Changes to a minibinder against a Sphingobacterium HEAT repeat protein

The starting design was a 63-residue minibinder that laid two helices across its target, a HEAT repeat domain-containing protein from Sphingobacterium. No experiments were used here, so both the structures and the effects on binding are computational predictions.

Target sequence: MKTENNEPYKFLDESFVIEFNPLDEILVHQFLMVKAEAGRLPLLSRWVRNSTNTAFRIFMIREIAFFNQSGCGAILASLLCKESCNEIRLAIIETLISLNHKQSESHIIACYPSSNKKVKKAIIRAVTTFKTKFGLEFLNEVFFDSTDNILKEELIQAMKTIRNQYDMGNEGKEDTESFYEKTNNKQINYQIG

Starting binder sequence: MSEEELEDKAMEMLQDYFSVSEKVKKAIDNGDDDKADELIRLLRRIRKDLIRFLIFLIVYFSQ

Here is the predicted structure of the unmutated complex.
């Protein structure tokens, strides 16, 4: 049967109709990729910026990553810079982690003060994944300001993970008091950007 | 007419799909069966039109 009848929802799984199913996602992806040239990436960005629909924006944010082009991470960081919705921030940050886009770290960190706890945890994960000295300094600074014991534990583990990478032959010796003093001195001087 | 206008239309239809889908979920959660039935019928029409249009555009852009 090639045509739908006039009362199709009675014969179809309502979950199938209500949710955007995987076959529909594949079709949209094929449309987006049929001319996957660098010129279409700005259009995807414009579509995300101009929409007020959260589900659409999240879907398109994930599609930007599939273009696997040198501009994808920069576009996502630019979108993050102007984003205030925690759900959208989370989607962008998780996508930037999966791209391992270290150049966006300062944009990700800038979201920390105004983000909810779930997004703050994602920011800590991003910094832990990127393993930069700048990220370590950020973790030290927010650790001293944090009153949330759960976030403090995640911050400690993240700092340990990054510091182990920077162990330059020192016997893995870690001086938490030294970090504490350096972080206090740097907290006033640190700049986002 | 223009290729960008065709692509914008496709994205508007996709946004409509997500918007109506969310309204269906809310109507079901609220127990408003009559509204849910109306919205499900609308969602089916939007999906059908979207699929037809996307297939047309894929062929059109596949030079």
């Amino acid at each position: 049967m090639k045509t739908e009848n006039n009362e199709p929802y009675k014969f179809l799984d309502e979950s199938f109709v209500i949710e955007f199913n995987p076959l529909d996602e594949i079709l949209v992806h094929q449309f987006l990729m049929v001319k996957a040239e660098a010129g279409r990436l700005p259009l995807l960005s414009r579509w995300v910026r101009n929409s007020t629909n959260t589900a659409f924006r999240i879907f398109m944010i994930r599609e930007i990553a599939f273009f696997n082009q040198s501009g994808c991470g920069a576009i996502l960081a630019s979108l993050l810079c102007k984003e205030s919705c925690n759900e959208i921030r989370l989607a962008i940050i998780e996508t930037l982690i999966s791209l391992n886009h270290k150049q966006s770290e300062s944009h990700i960190i800038a979201c920390y003060p105004s983000s909810n706890k779930k997004v703050k945890k994602a920011i800590i994960r991003a910094v832990t994944t990127f393993k930069t000295k700048f990220g370590l300094e950020f973790l030290n600074e927010v650790f001293f300001d944090s009153t949330d014991n759960i976030l403090k534990e995640e911050l400690i583990q993240a700092m340990k993970t990054i510091r182990n990478q920077y162990d330059m032959g020192n016997e893995g010796k870690e001086d938490t008091e030294s970090f504490y003093e350096k972080t206090n001195n740097k907290q006033i001087n640190y700049q986002i950007g | 007419m223009s290729e960008e206008e065709l692509e914008d239309k496709a994205m508007e239809m996709l946004q409509d799909y997500f918007s109506v889908s969310e309204k269906v979920k809310k109507a079901i959660d609220n127990g408003d069966d009559d509204k849910a039935d109306e919205l499900i019928r609308l969602l089916r029409r939007i999906r059908k039109d979207l699929i037809r249009f996307l297939i047309f555009l894929i062929v059109y852009f596949s030079q």

Helix 1 began with acidic residues, Glu3, Glu4, Glu7 and Asp8, which paired with the target's Lys35, Arg40 and Arg46. Further along, the binder's Met11, Leu14 and Phe18 lay on a hydrophobic surface that included target Phe20, Trp47 and Phe56. Helix 2 ran back alongside, setting Ile51, Leu54, Ile58 and Phe61 against the target helix bearing Leu27 and Phe31. Each mutant was made from, and compared with, the best design so far, called the working design.

1. Ser62→Trp altered the end of helix 2, where the serine only grazed target Val34. It was worth a look because it was predicted to impair binding, and it was dropped. The tryptophan did pack on Val34, but contacts shifted elsewhere, and the binder's Tyr17 and Leu43 both lost hold of target Val17. A bulky ring at this edge may have disturbed the fit more than it added to it.

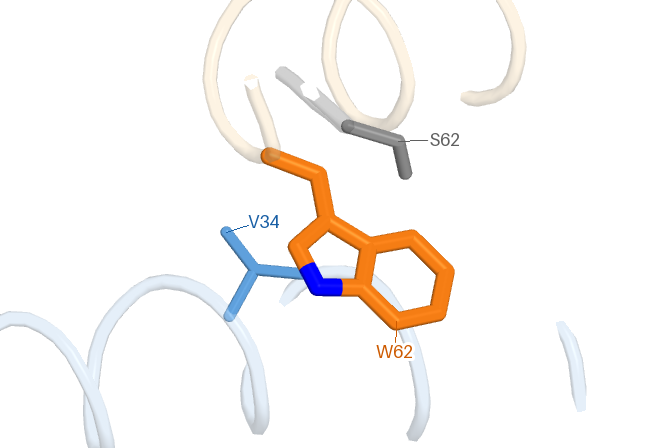
Ser62→Trp beside target Val34, with the old side chain in gray, the new one in orange and target residues in blue. Here and below, any dashes link polar atoms that lie close in one sampled model; the discussion ignores those that don't recur across predictions.

2. Phe18→Leu + Arg44→Leu + Phe61→Arg involved both helices. Phe18 had packed on target Phe20, Ala55, Phe56 and Phe59, Arg44 on target Tyr9, Leu12 and Val17, and Phe61 on target Phe31, Val34 and Lys35. With these installed, the binder was computed to be far inferior, and none was kept. The pose shifted. Leu18 still reached Phe20 and Phe56, but Leu44 found no lasting partner, and Arg61 brought a positive charge close to Lys35. Repulsion and lost packing were both plausible causes, though the changes were not separated.

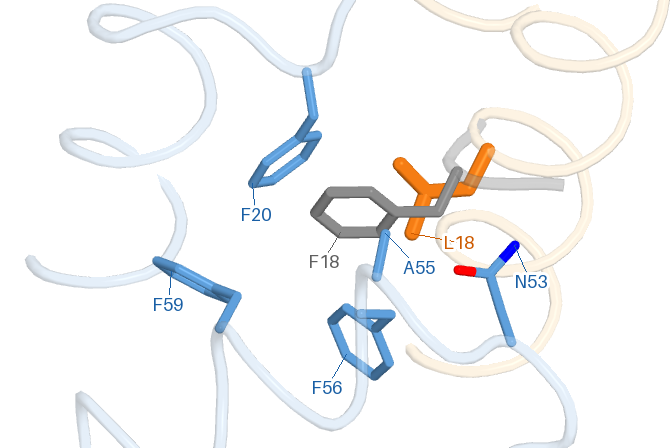
Phe18→Leu with target Phe20, Asn53, Ala55, Phe56 and Phe59.

3. Met11→Gly + Tyr17→Phe + Phe18→Leu reworked the middle of helix 1. Met11 had packed on target Phe31, Trp47, Phe56 and Met60, Tyr17 had touched target Phe20 and hydrogen-bonded to the backbone of target Val17, and Phe18 sat as before. Predicted binding went up, and this mutant became the working design. Gly11 hardly touched the target, Phe17 traded the hydrogen bond for packing on target Glu19, and Leu18 kept Phe20, Ala55 and Phe56. The binder's Glu7 left target Arg40 for Arg46. Smaller side chains perhaps let the helix settle more comfortably, but no single change could be credited.

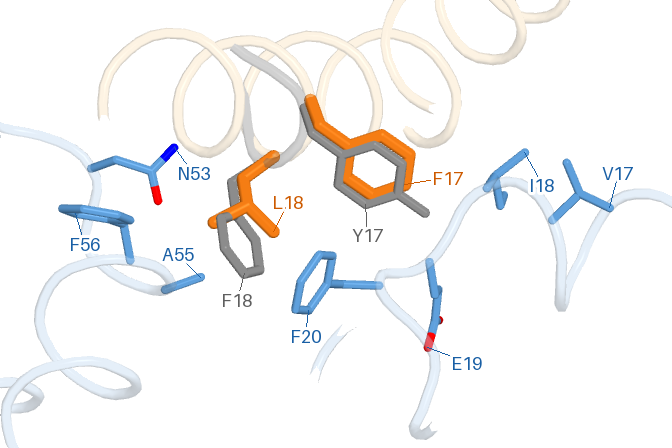
Phe18→Leu and Tyr17→Phe with target Val17, Ile18, Glu19, Phe20, Asn53, Ala55 and Phe56.

4. Ser19→Thr added a methyl group to a residue that just brushed Asn53, in a target loop. What made it worth a look was that predicted binding hardly moved, so the serine stayed. The threonine hydrogen-bonded to Asn53, while the binder's Ile40 lost contact with target Glu14. A hydrogen bond at the rim probably earned little, since water can satisfy the same groups.

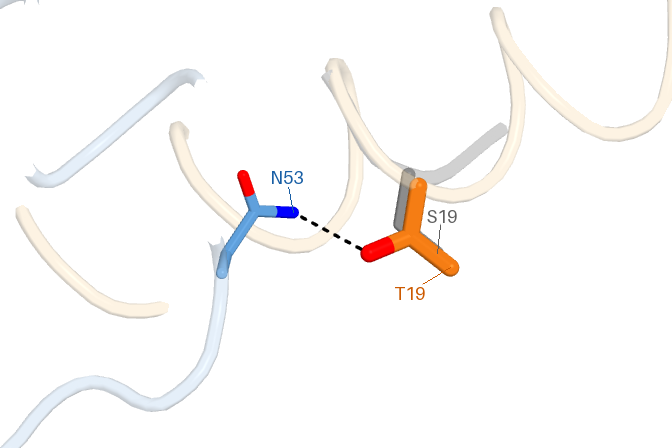
Ser19→Thr next to target Asn53.

5. Asp8→Glu lengthened a side chain that formed a salt bridge with target Arg46 and a hydrogen bond with target Trp47. With the glutamate in place, the binder was predicted to be inferior, and the aspartate was retained. Glu8 made both of the same interactions, but its neighbours rearranged. The binder's Glu4 lost Arg46, and Glu7 gave up its salt bridge to target Lys35 while gaining one to Arg40. The extra methylene seemed to upset the spacing of the charged network.

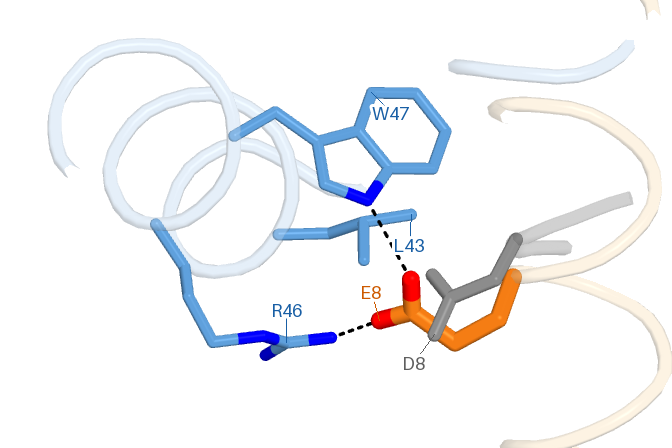
Asp8→Glu with target Leu43, Arg46 and Trp47.

6. Glu7→Trp + Asp8→Tyr + Gln15→Ser replaced a run of polar contacts on helix 1. Glu7 had bridged target Lys35 and Arg46, Asp8 had held Arg46 and Trp47, and Gln15 had hydrogen-bonded to target Ser51 and packed on Phe56. Computed binding fell sharply, and the mutant was discarded. It could not be placed reliably on the target, so there were no new contacts to interpret. Exchanging acids for large rings opposite a basic patch was the likely trouble.

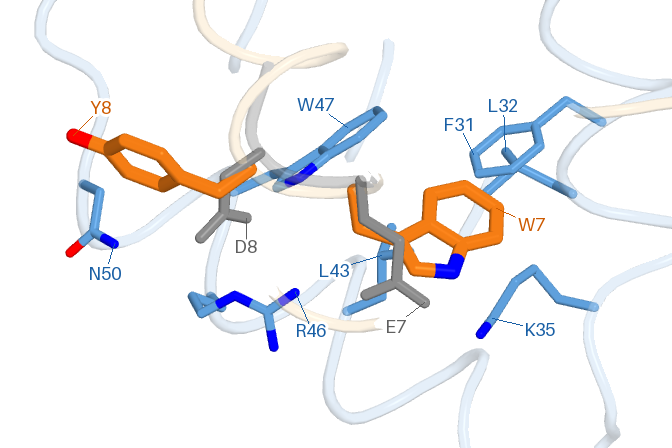
Glu7→Trp and Asp8→Tyr, overlaid on the working design's pose, with target Phe31, Leu32, Lys35, Leu43, Arg46, Trp47 and Asn50.

7. Ala10→Glu + Leu54→Asp + Phe61→Leu changed a set of nonpolar residues. Ala10 had rested on target Trp47, Leu54 on target Leu27, Val28 and Phe31, and Phe61 on target Phe31 and Lys35. The combination deserved a look for greatly impairing predicted binding, and it was not carried forward. The binder took up a different pose, with Glu10 and Asp54 both paired to Lys35 and Leu61 making no consistent contact. The new salt bridges apparently could not repay the loss of hydrophobic packing along helix 2.

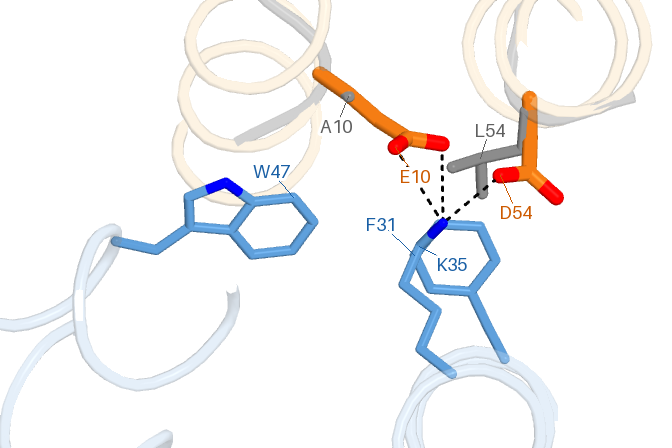
Leu54→Asp and Ala10→Glu, with the working design overlaid on the mutant's pose, near target Phe31, Lys35 and Trp47.

8. Glu7→Gln + Gly11→Met + Leu57→Gly neutralised the acid bridging target Lys35 and Arg46, restored methionine where glycine skimmed target Trp47 and Phe56, and removed a side chain from target Phe31. Carrying these changes, the binder was modelled as much weaker, and the working design stood. Gln7 hydrogen-bonded to Arg46 but could form no salt bridges. Met11 packed on target Trp47, Asn50, Ser51 and Phe56, while Gly57 scarcely reached Phe31. Lost charge, renewed bulk and a helix-weakening glycine could each have contributed.

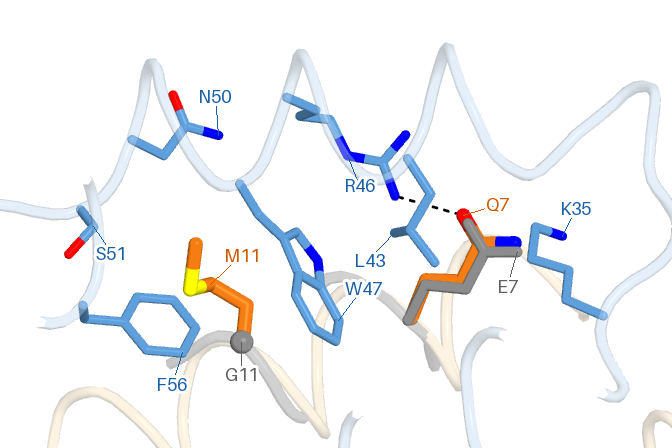
Glu7→Gln and Gly11→Met with target Lys35, Leu43, Arg46, Trp47, Asn50, Ser51 and Phe56.

9. Asp8→Tyr, this time alone, replaced the carboxylate that engaged target Arg46 and Trp47. Predicted binding went down steeply, and the change was rejected. Again no dependable pose emerged. This change by itself was therefore enough to produce a failure like that of mutant 6, which left the effects of that mutant's other changes unresolved. Together with the glutamate result, it suggested that the site needed both a negative charge and a short reach.

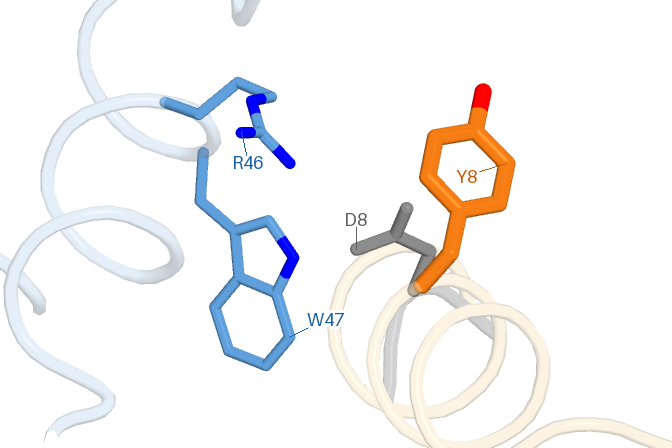
Asp8→Tyr with target Arg46 and Trp47.

10. Leu14→Ile swapped one isomer for another at a position packed against target Phe20, Phe56 and Phe59. It was worth a look because it improved predicted binding, and the mutant became the working design. Ile14 kept Phe20 and Phe56, gave up Phe59 and reached target Val28 and Trp47. With size and hydrophobicity unchanged, shape was the likely explanation: branching closer to the backbone seemed to suit this hollow better.

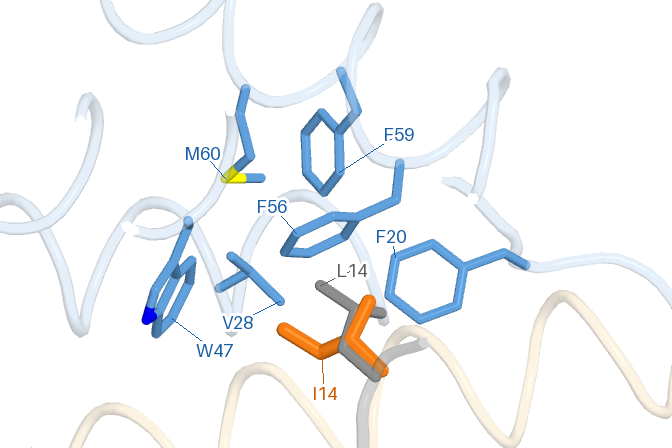
Leu14→Ile among target Phe20, Val28, Trp47, Phe56, Phe59 and Met60.

11. Glu7→Val put a short hydrocarbon in place of the residue that packed on target Leu43 and bridged Lys35 and Arg46. With valine installed, the binder was expected to be far inferior, so the glutamate stayed. Val7 packed on target Phe31, Leu43 and Trp47, but the salt bridges were gone, and the binder's Glu4 also lost Arg46. Nonpolar contact appeared to be a poor substitute for charge here, in keeping with the glutamine and tryptophan mutants, although those carried other changes.

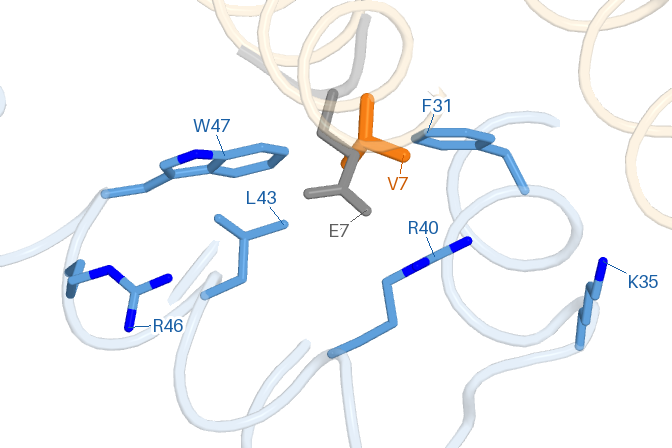
Glu7→Val with target Phe31, Lys35, Arg40, Leu43, Arg46 and Trp47.

12. Val24→Ile slightly enlarged a helix 1 residue resting on target Ile18. Computed binding stayed put, and the valine was kept. Ile24 packed on the same partner, while the binder's Arg47 lost a hydrogen bond to the backbone of target Phe16. The added carbon apparently found nothing new to cover.

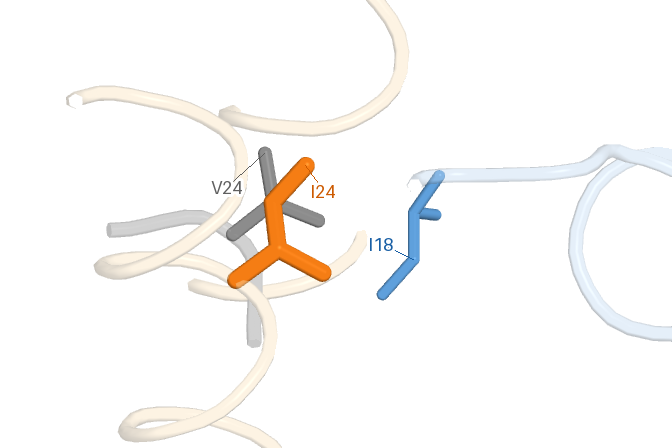
Val24→Ile against target Ile18.

13. Ala10→Val added bulk where the alanine touched target Trp47. The point of interest was that it left predicted binding about where it was, and it was not adopted. Val10 reached target Phe31 as well as Trp47, but the binder's Ile14 lost its own contact with Trp47. Packing seemed to have been redistributed with no net gain.

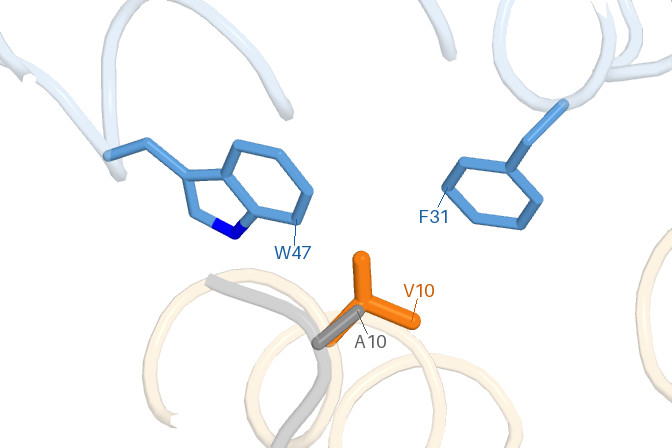
Ala10→Val with target Phe31 and Trp47.

14. Ser62→Thr returned to the serine that grazed target Val34. With threonine there, the binder was predicted to be roughly equivalent, and the working design was unchanged. Thr62 made equally faint contact, and the binder's Arg47 again lost its bond to the target's Phe16 backbone. Taken with the tryptophan, this suggested that the position tolerated small residues while contributing little.

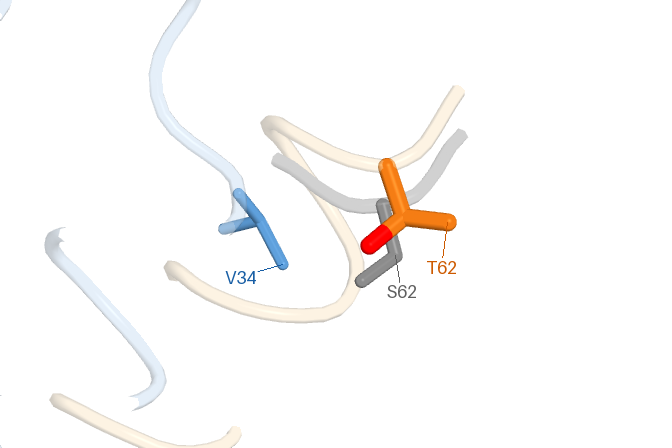
Ser62→Thr beside target Val34.

15. Gln15→Tyr replaced the amide that hydrogen-bonded to target Ser51 and packed on Phe56. Modelled binding held about level, and the glutamine remained. Tyr15 hydrogen-bonded to the backbone of target Trp47 and lay against target Asn50 and Ser51. Meanwhile the binder's Asp8 lost its bond to Trp47, Ile14 lost target Val28 and Leu18 lost target Ala55. The gains and losses probably cancelled.

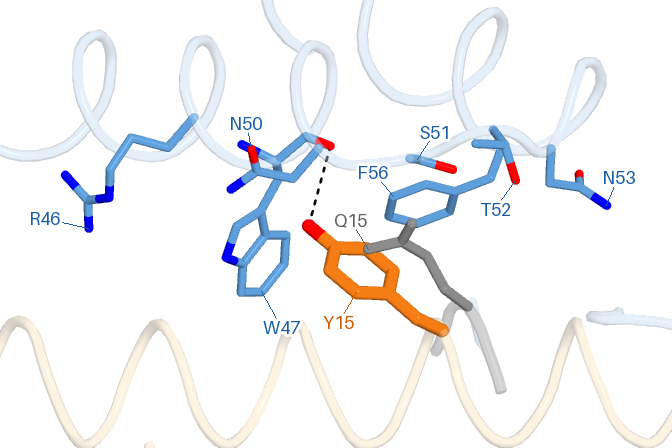
Gln15→Tyr with target Arg46, Trp47, Asn50, Ser51, Thr52, Asn53 and Phe56.

16. Asp8→Ser kept a short polar side chain but removed the charge facing target Arg46 and Trp47. It was worth a look because it was predicted to impair binding severely, and it was set aside. Ser8 made no stable contact and, as in the Asp8→Glu mutant, the binder's Glu4 lost Arg46 and Glu7 lost its salt bridge to target Lys35. Small size alone was evidently not enough, and the aspartate seemed to organise the surrounding salt bridges.

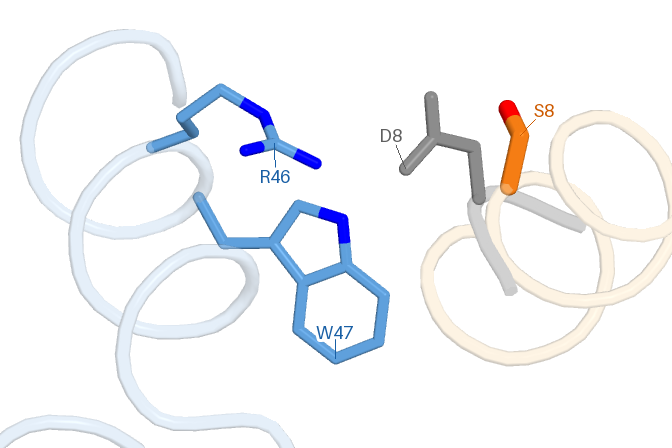
Asp8→Ser with target Arg46 and Trp47.

The best design overall was mutant 10, which carried Met11→Gly + Leu14→Ile + Tyr17→Phe + Phe18→Leu. It was predicted to bind far better than the starting design, and its interface was modelled with confidence.

Final binder sequence: MSEEELEDKAGEMIQDFLSVSEKVKKAIDNGDDDKADELIRLLRRIRKDLIRFLIFLIVYFSQ

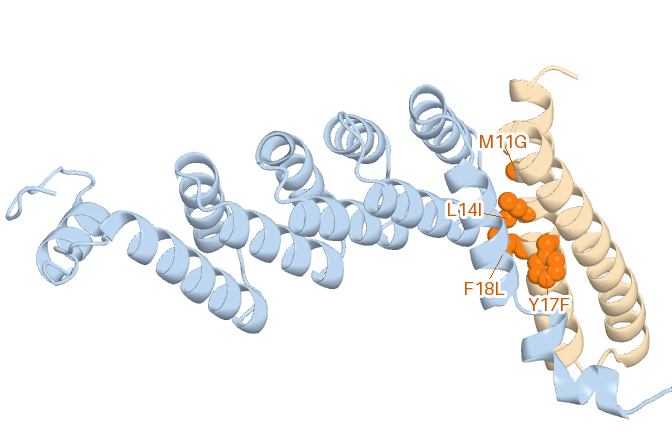
The whole final complex, with the target in pale blue, the binder in pale orange and the side chains that differ from the start as orange spheres.

For this target, the predictions favored an acidic start to helix 1, with the binder's Glu4, Glu7 and Asp8 gathered around target Arg46 and Glu7 also reaching Lys35. Position 8 was especially demanding, since longer, aromatic and uncharged replacements all fared worse. On the hydrophobic surface around target Phe20, Trp47 and Phe56, they favored isoleucine over leucine at binder position 14, and Gly11, Phe17 and Leu18 as a group. On helix 2 they favored keeping Leu54, Leu57 and Phe61 against target Phe31, though these were changed only in combinations. Binder positions 10, 15, 19, 24 and 62 allowed some substitution without predicted benefit. The things to avoid were losing the acids at 7 and 8, placing tryptophan at 62 and, less certainly, putting charges into the hydrophobic face of helix 2.